The target is the bacterial UPF0102 protein A3B66_04435: MPKLPPSFKPTNYLRGMIAEIYAILYLTLKGYRILAWRYKTPVGEVDIIAKRGRVVSFVEVKLRPDMDSGLYAITPRAQQRIARAAGHFMVSHPRLQALSQRFDALVVCGFLVRHLDNAWISPT

The starting binder is a nanobody, numbered sequentially along its chain: QVQLQESGGGLVQAGGSLRLSCAASGITISTYDAAWYRQTPGKQRERIAIIFTDGGTYYVDSVKGRFTISRDDAKNTMYLQMNSLIPEDTAVYYCNLYRVSGNGYSSFWGRGTQVTVSS

A model of the two together, with the target as the first chain:
């Protein structure tokens, strides 16, 4: 019996990267300027850093099977790591320090995108 | 009026130890992350240690295992214990408090204290 070649499936890494690229396009069309993508530090990380007007947004992108689960999937630990990366970024960018900061979630489900402004408050 | 005052710097022989203190006034440090930086002349200021509000810490490789950052929120003070000092540790040391929140970014700096490590 002939065997079919193994089907190619994108890795979770590739699916996450595609969702992040889609999120960047979405944010750009909404008038955001992308300041960083996949901002990584030894103490934390954030998927996208973007600016529109006088607001700097630290955006976590979630690829989810449905829209309701994306908001609740950002764990306290992930929020802590995003906040640590945000602090690292702001120290390095004095010209942005007068701007307001916001923590956002951007949920990708198929072709649908939900951008949740101010999705959580930075931990104290 | 927020002020950060470093103390405990000075001259020390290689292999020795110093403990730096950073006392805060006009602000309660408990909701701020705290960091120590150092700077040698002609070079950019380098962040060498962080202590987060949850007690987590981070160190750059050049000081890991030799330096210990700590905080005492009741005394409104943070510390840097520096052991096994080498001449390359000679610098001005600065403390920093910072916070990112929905209300904005806050950052406060000390004036710095000199640490000199002699051979």
């Amino acid at each position: 019996m002939p065997k079919l070649p193994p089907s190619f499936k994108p890795t979770n890494y590739l699916r996450g990267m595609i969702a992040e690229i889609y999120a960047i396009l979405y944010l750009t069309l909404k008038g955001y300027r992308i300041l960083a993508w996949r901002y990584k530090t030894p103490v934390g990380e954030v998927d996208i850093i973007a600016k529109r007007g006088r607001v700097v947004s630290f955006v976590e992108v979630k690829l989810r099977p449905d829209m309701d689960s994306g908001l609740y999937a950002i764990t306290p630990r992930a929020q802590q790591r995003i906040a640590r990366a945000a602090g690292h970024f702001m120290v390095s960018h004095p010209r942005l320090q007068a701007l307001s900061q916001r923590f956002d979630a951007l949920v990708v489900c198929g072709f649908l995108v939900r951008h949740l402004d101010n999705a959580w408050i930075s931990p104290t | 009026q927020v002020q950060l005052q470093e103390s405990g710097g000075g001259l020390v022989q290689a292999g020795g130890s110093l403990r730096l203190s950073c006392a805060a006034s006009g602000i309660t440090i408990s909701t701020y992350d705290a960091a120590w930086y150092r700077q040698t002349p002609g070079k950019q200021r380098e962040r060498i240690a962080i202590i987060f509000t949850d007690g987590g810490t981070y160190y750059v490789d050049s000081v890991k295992g030799r330096f210990t950052i700590s905080r005492d929120d009741a005394k409104n003070t943070m510390y840097l214990q520096m052991n096994s000092l080498i001449p390359e540790d000679t610098a001005v040391y600065y403390c920093n408090l910072y916070r990112v929140s929905g209300n904005g970014y806050s950052s406060f700096w000390g004036r710095g204290t000199q640490v000199t490590v002699s051979s």

The site spans a target helix bearing Arg84, Gly87, Met90 and Val91, and a strand bearing Gln101 and Phe103. The binder's CDR3 lies against both, while CDR2 reaches Arg84 and the loop at Pro42 and Val43. All structures and outcomes are computed, not measured, with each effect drawn from comparing predicted interfaces. Each candidate faces the parent sequence, the best design so far.

Should Val100→Asn bind worse than the parent sequence? Yes, the prediction is worse. The binder's valine rests against target Ala86, Met90, Gln101 and Phe103, and asparagine yields no reliable complex. A polar amide probably suits this largely greasy pocket poorly.

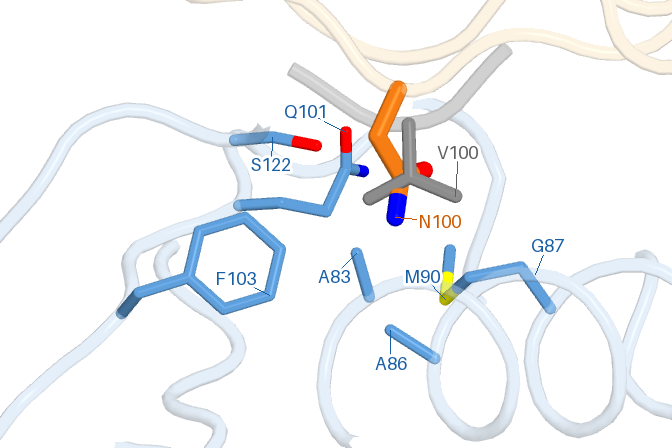
Val100→Asn laid onto the parent's pose near target Ala86, Met90 and Phe103, with the old side chain gray, the new orange and the target's residues blue. Here and below, any dashes link polar atoms that lie close in one sampled model; the text counts only contacts that most of the models share.

What does Val100→Trp do to binding? It is predicted to impair it. No dependable pose replaces valine's pocket contacts and backbone hydrogen bond to target Ser122. The double ring may be too bulky.

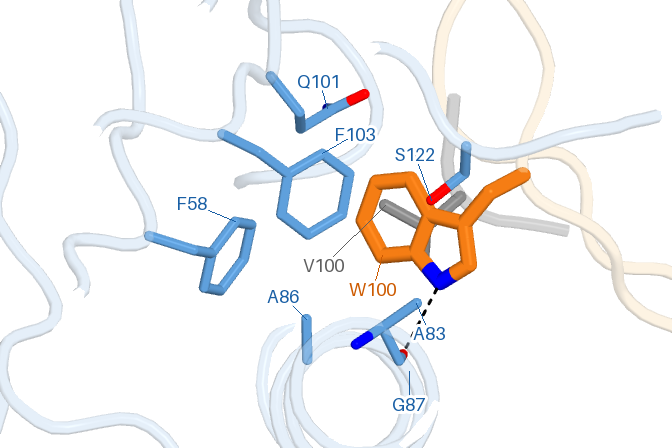
Val100→Trp beside target Phe58, Ala86 and Phe103.

Is Tyr98→Phe + Ser101→Gly likely to gain or lose affinity? A loss is expected. Binder Tyr98 lies on target Gly87, while Ser101 only grazes the target. The candidate's placement is uncertain, and either the missing hydroxyl or a floppier loop could be responsible.

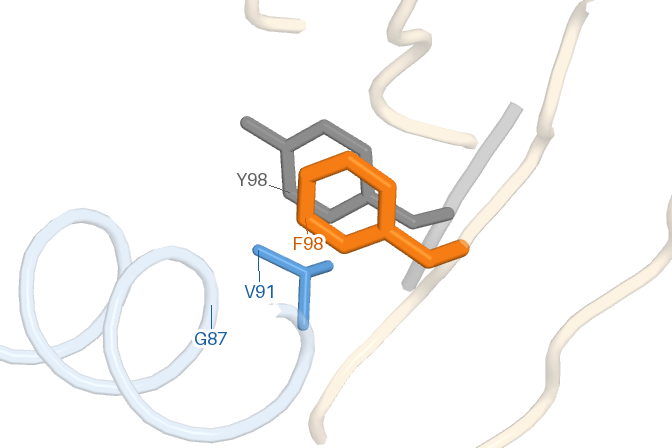
Tyr98→Phe beside target Gly87 and Val91.

Would Ser101→Thr lose grip on the target? Yes, the modelled grip loosens, with no convincing pose. Serine merely brushes target Gln101 and Ser122, so the contacts do not explain this.

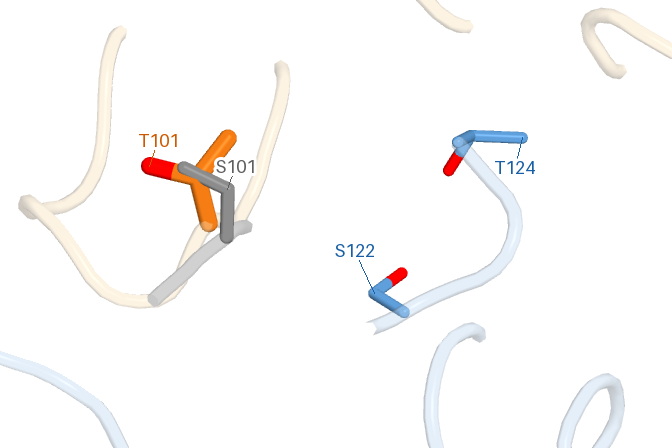
Ser101→Thr beside target Ser122 and Thr124.

Is Ser101→Leu + Tyr105→Phe tighter, looser or the same? Tighter, by prediction, and both swaps enter the parent sequence. Leucine hardly meets the target. Phenylalanine keeps tyrosine's contacts with target Met90, Val91 and Gln97 and its backbone hydrogen bond to Gln101. Shedding a hydroxyl may suit that mostly nonpolar patch, but this candidate cannot separate the swaps.

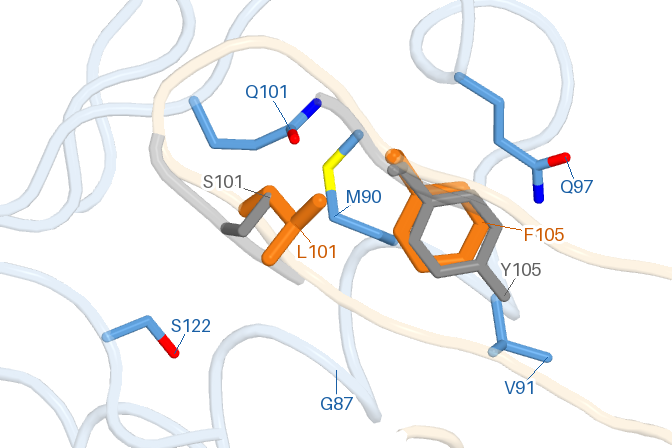
Ser101→Leu + Tyr105→Phe beside target Met90, Val91, Gln97 and Gln101.

Should Phe105→Tyr bind worse than its parent? Yes, far worse in the prediction. With binder Leu101 still present, restoring the hydroxyl leaves no trustworthy pose. This suggests that the plain ring against target Met90 and Val91 matters in the improved pair.

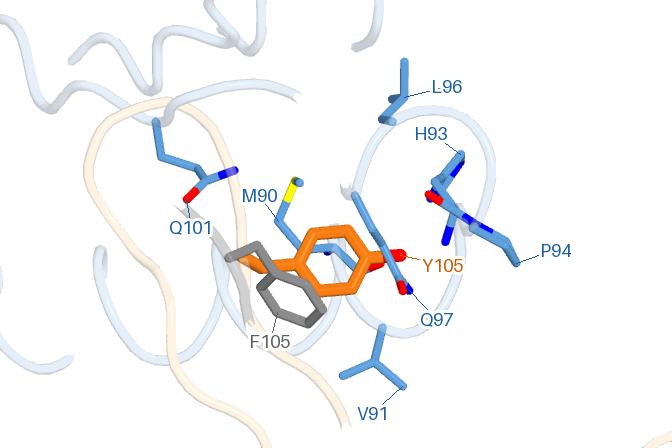
Phe105→Tyr laid onto the parent's pose near target Met90, Val91 and Gln97.

How does Gly104→Gln affect binding? It enhances predicted binding and is kept. Glycine skims the target strand, whereas the glutamine variant makes a backbone hydrogen bond from this position to target Gln101. Binder Asn103 also pairs backbones with Gln101 and framework Trp109 reaches target Val91, though Phe105 loses its hydrogen bond. Replacing flexible glycine may steady the loop against the strand.

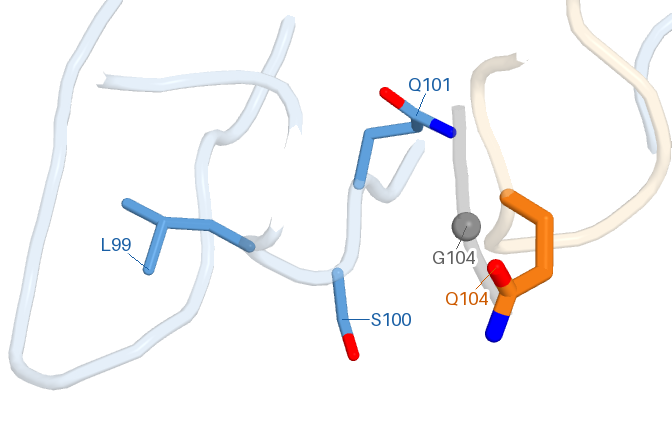
Gly104→Gln beside target Leu99, Ser100 and Gln101.

With Gln104 in place, does Phe105→Tyr gain or lose affinity? A large loss is predicted. Phenylalanine's fit against target Met90, Val91 and Gln97 gives way to an uncertain pose, so the hydroxyl seems unwelcome in this loop too.

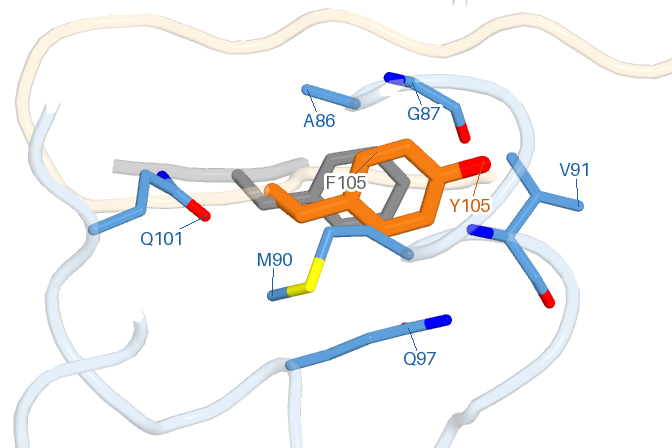
Phe105→Tyr laid onto the parent's pose near target Gly87, Met90 and Val91.

Would Tyr58→Val, in CDR2, loosen the grip? Yes, it is expected to. Tyrosine covers target Pro42 and Val43, but valine reaches only Val43. Binder Phe105 picks up target Gly87, apparently too little to replace a ring lying against proline.

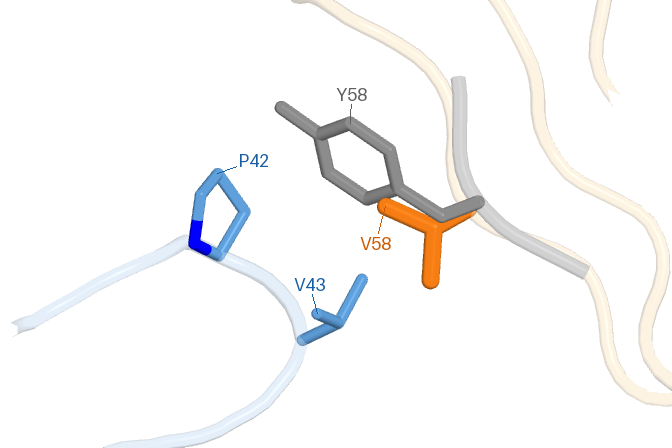
Tyr58→Val beside target Pro42 and Val43.

What is the verdict on Phe105→His? Much looser, as modelled, with no reliable placement. Histidine keeps a flat ring, but a smaller, more polar one that probably matches target Met90 and Val91 poorly.

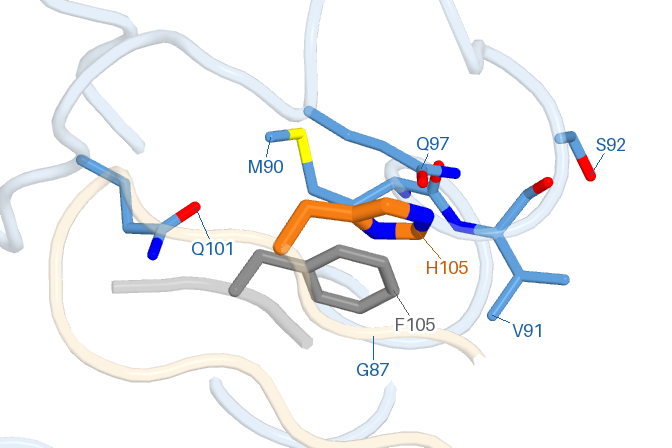
Phe105→His laid onto the parent's pose near target Met90, Val91 and Gln97.

Should Phe105→Glu bind worse than the parent sequence? Yes, predicted binding is far worse, and the pose is doubtful. Burying a carboxylate where the ring meets target Met90 and Val91 would mean stripping water from a charge, which is usually costly.

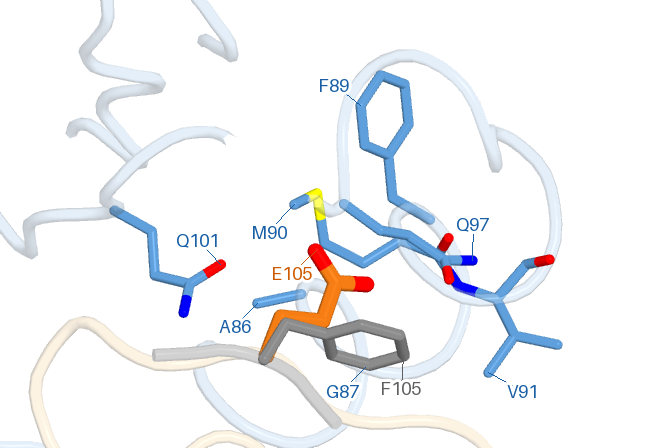
Phe105→Glu laid onto the parent's pose near target Met90, Val91 and Gln97.

What does Val100→Phe do to binding? It strengthens it in the prediction and joins the parent sequence. By now valine nestles only against target Phe103, with a backbone hydrogen bond to Ser122. Phenylalanine reaches target Phe58, Ala86, Gly87, Met90, Gln101 and Phe103, although that bond and binder Gln104's bond disappear. One nonpolar ring seems to fill the pocket well; tryptophan, tried in an earlier parent, may overfill it.

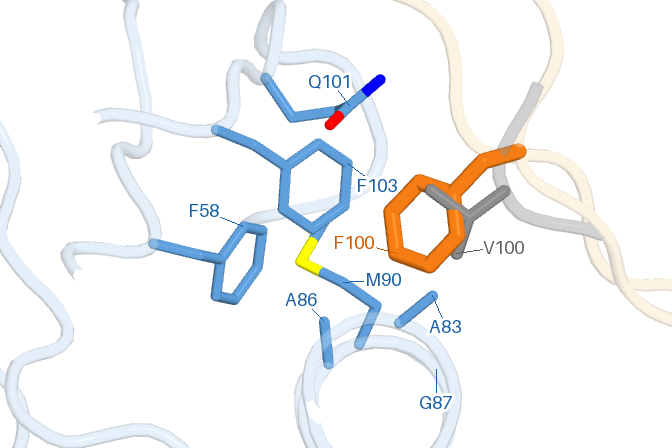
Val100→Phe among target Phe58, Ala86, Met90 and Phe103.

Is Asn96→Tyr + Asn103→Asp likely to gain or lose affinity? It is predicted to lose. Tyrosine settles on target Val91, which asparagine only grazes. Aspartate keeps the backbone pairing with target Gln101 and adds packing and a hydrogen bond to Ser100. However, binder Arg47, Tyr98 and Phe100 lose touch with target His88, Val91 and Phe58, respectively. Those losses may outweigh the gains, and neither swap is tested alone.

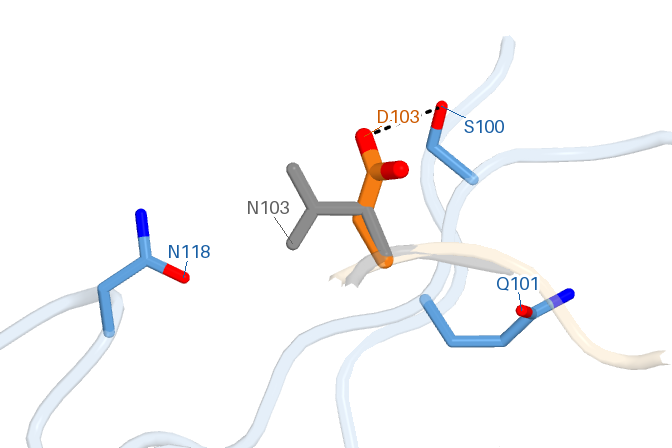
Asn103→Asp beside target Ser100, Gln101 and Asn118.

Would Phe52→Tyr + Phe105→Thr lose grip? Yes, the computed grip loosens greatly, leaving no credible pose. Binder Phe52 normally lies on target Val43 and Arg84, and Phe105 on Met90, Val91 and Gln97. Small, polar threonine is a plausible cause, but the added hydroxyl at 52 may contribute.

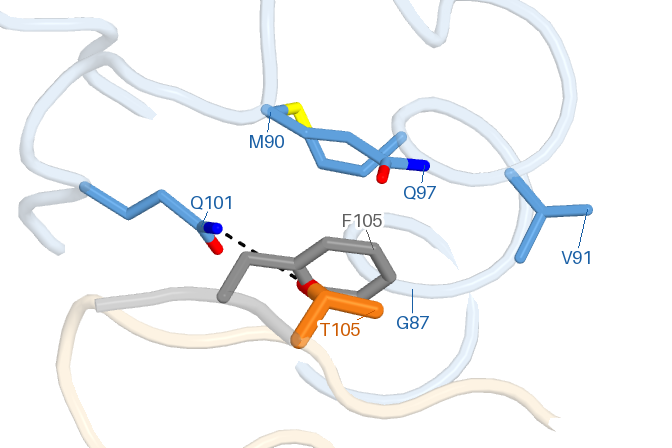
Phe105→Thr beside target Met90, Val91 and Gln97.

Does Phe105→Ile come out tighter, looser or the same? Far looser, by prediction, and without a dependable pose. Isoleucine is hydrophobic but branched, so the patch at target Met90 and Val91 appears to need phenylalanine's flat shape as well as its greasiness.

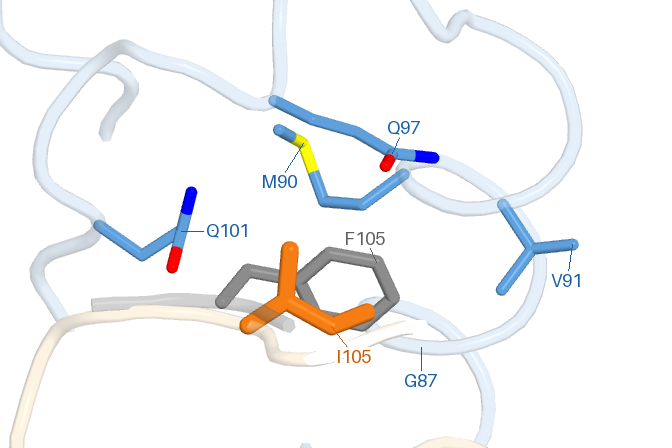
Phe105→Ile beside target Met90, Val91 and Gln97.

Should Tyr98→Glu bind worse than its parent? Yes, it is expected to bind far worse, and its placement is uncertain. Tyrosine lies across target Gly87 and Val91. Glycine leaves the helix backbone open to a broad ring, and a charged glutamate probably cannot cover it as well.

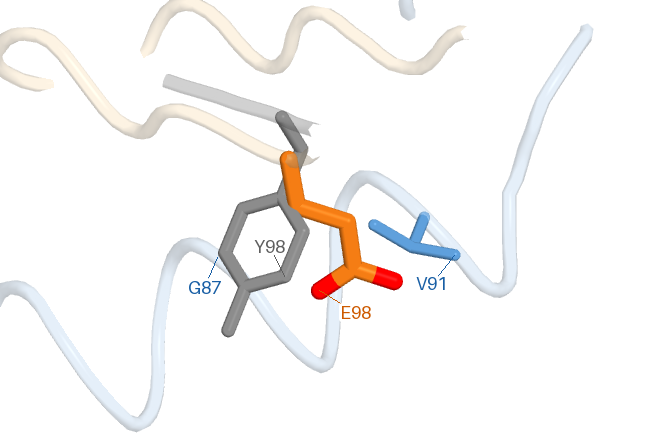
Tyr98→Glu laid onto the parent's pose near target Gly87 and Val91.

The best design carries Val100→Phe + Ser101→Leu + Gly104→Gln + Tyr105→Phe. It has a confidently modelled interface and is predicted to bind far better than the start: QVQLQESGGGLVQAGGSLRLSCAASGITISTYDAAWYRQTPGKQRERIAIIFTDGGTYYVDSVKGRFTISRDDAKNTMYLQMNSLIPEDTAVYYCNLYRFLGNQFSSFWGRGTQVTVSS

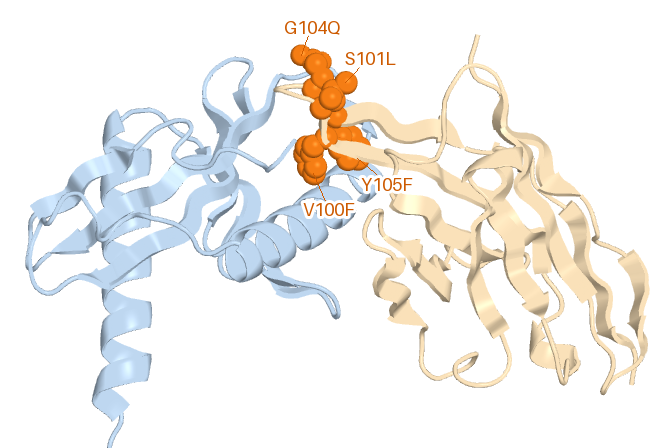
The final complex, with the target pale blue, the binder pale orange and the side chains that differ from the start as orange spheres.

The predictions favor a binder that lays aromatic rings along the target's helix: Phe100 in the pocket between Met90, Phe58 and Phe103, Phe105 against Met90, Val91 and Gln97, and Tyr98 over Gly87 and Val91. They also favor glutamine over glycine at binder position 104, with the backbone at 102 and 103 hydrogen bonded to target Gln101. In CDR2, Tyr58's ring covers target Pro42 and Val43. Binder Phe52 contacts target Val43 and Arg84, and Asp54 forms a salt bridge to Arg84 and a hydrogen bond to Gln80, though neither position is tested alone.

On the binder, the predictions disfavor asparagine or tryptophan at 100, threonine at 101, glutamate at 98 and valine at 58. Position 105 looks especially strict, since tyrosine, histidine, glutamate and isoleucine all fall far short of phenylalanine.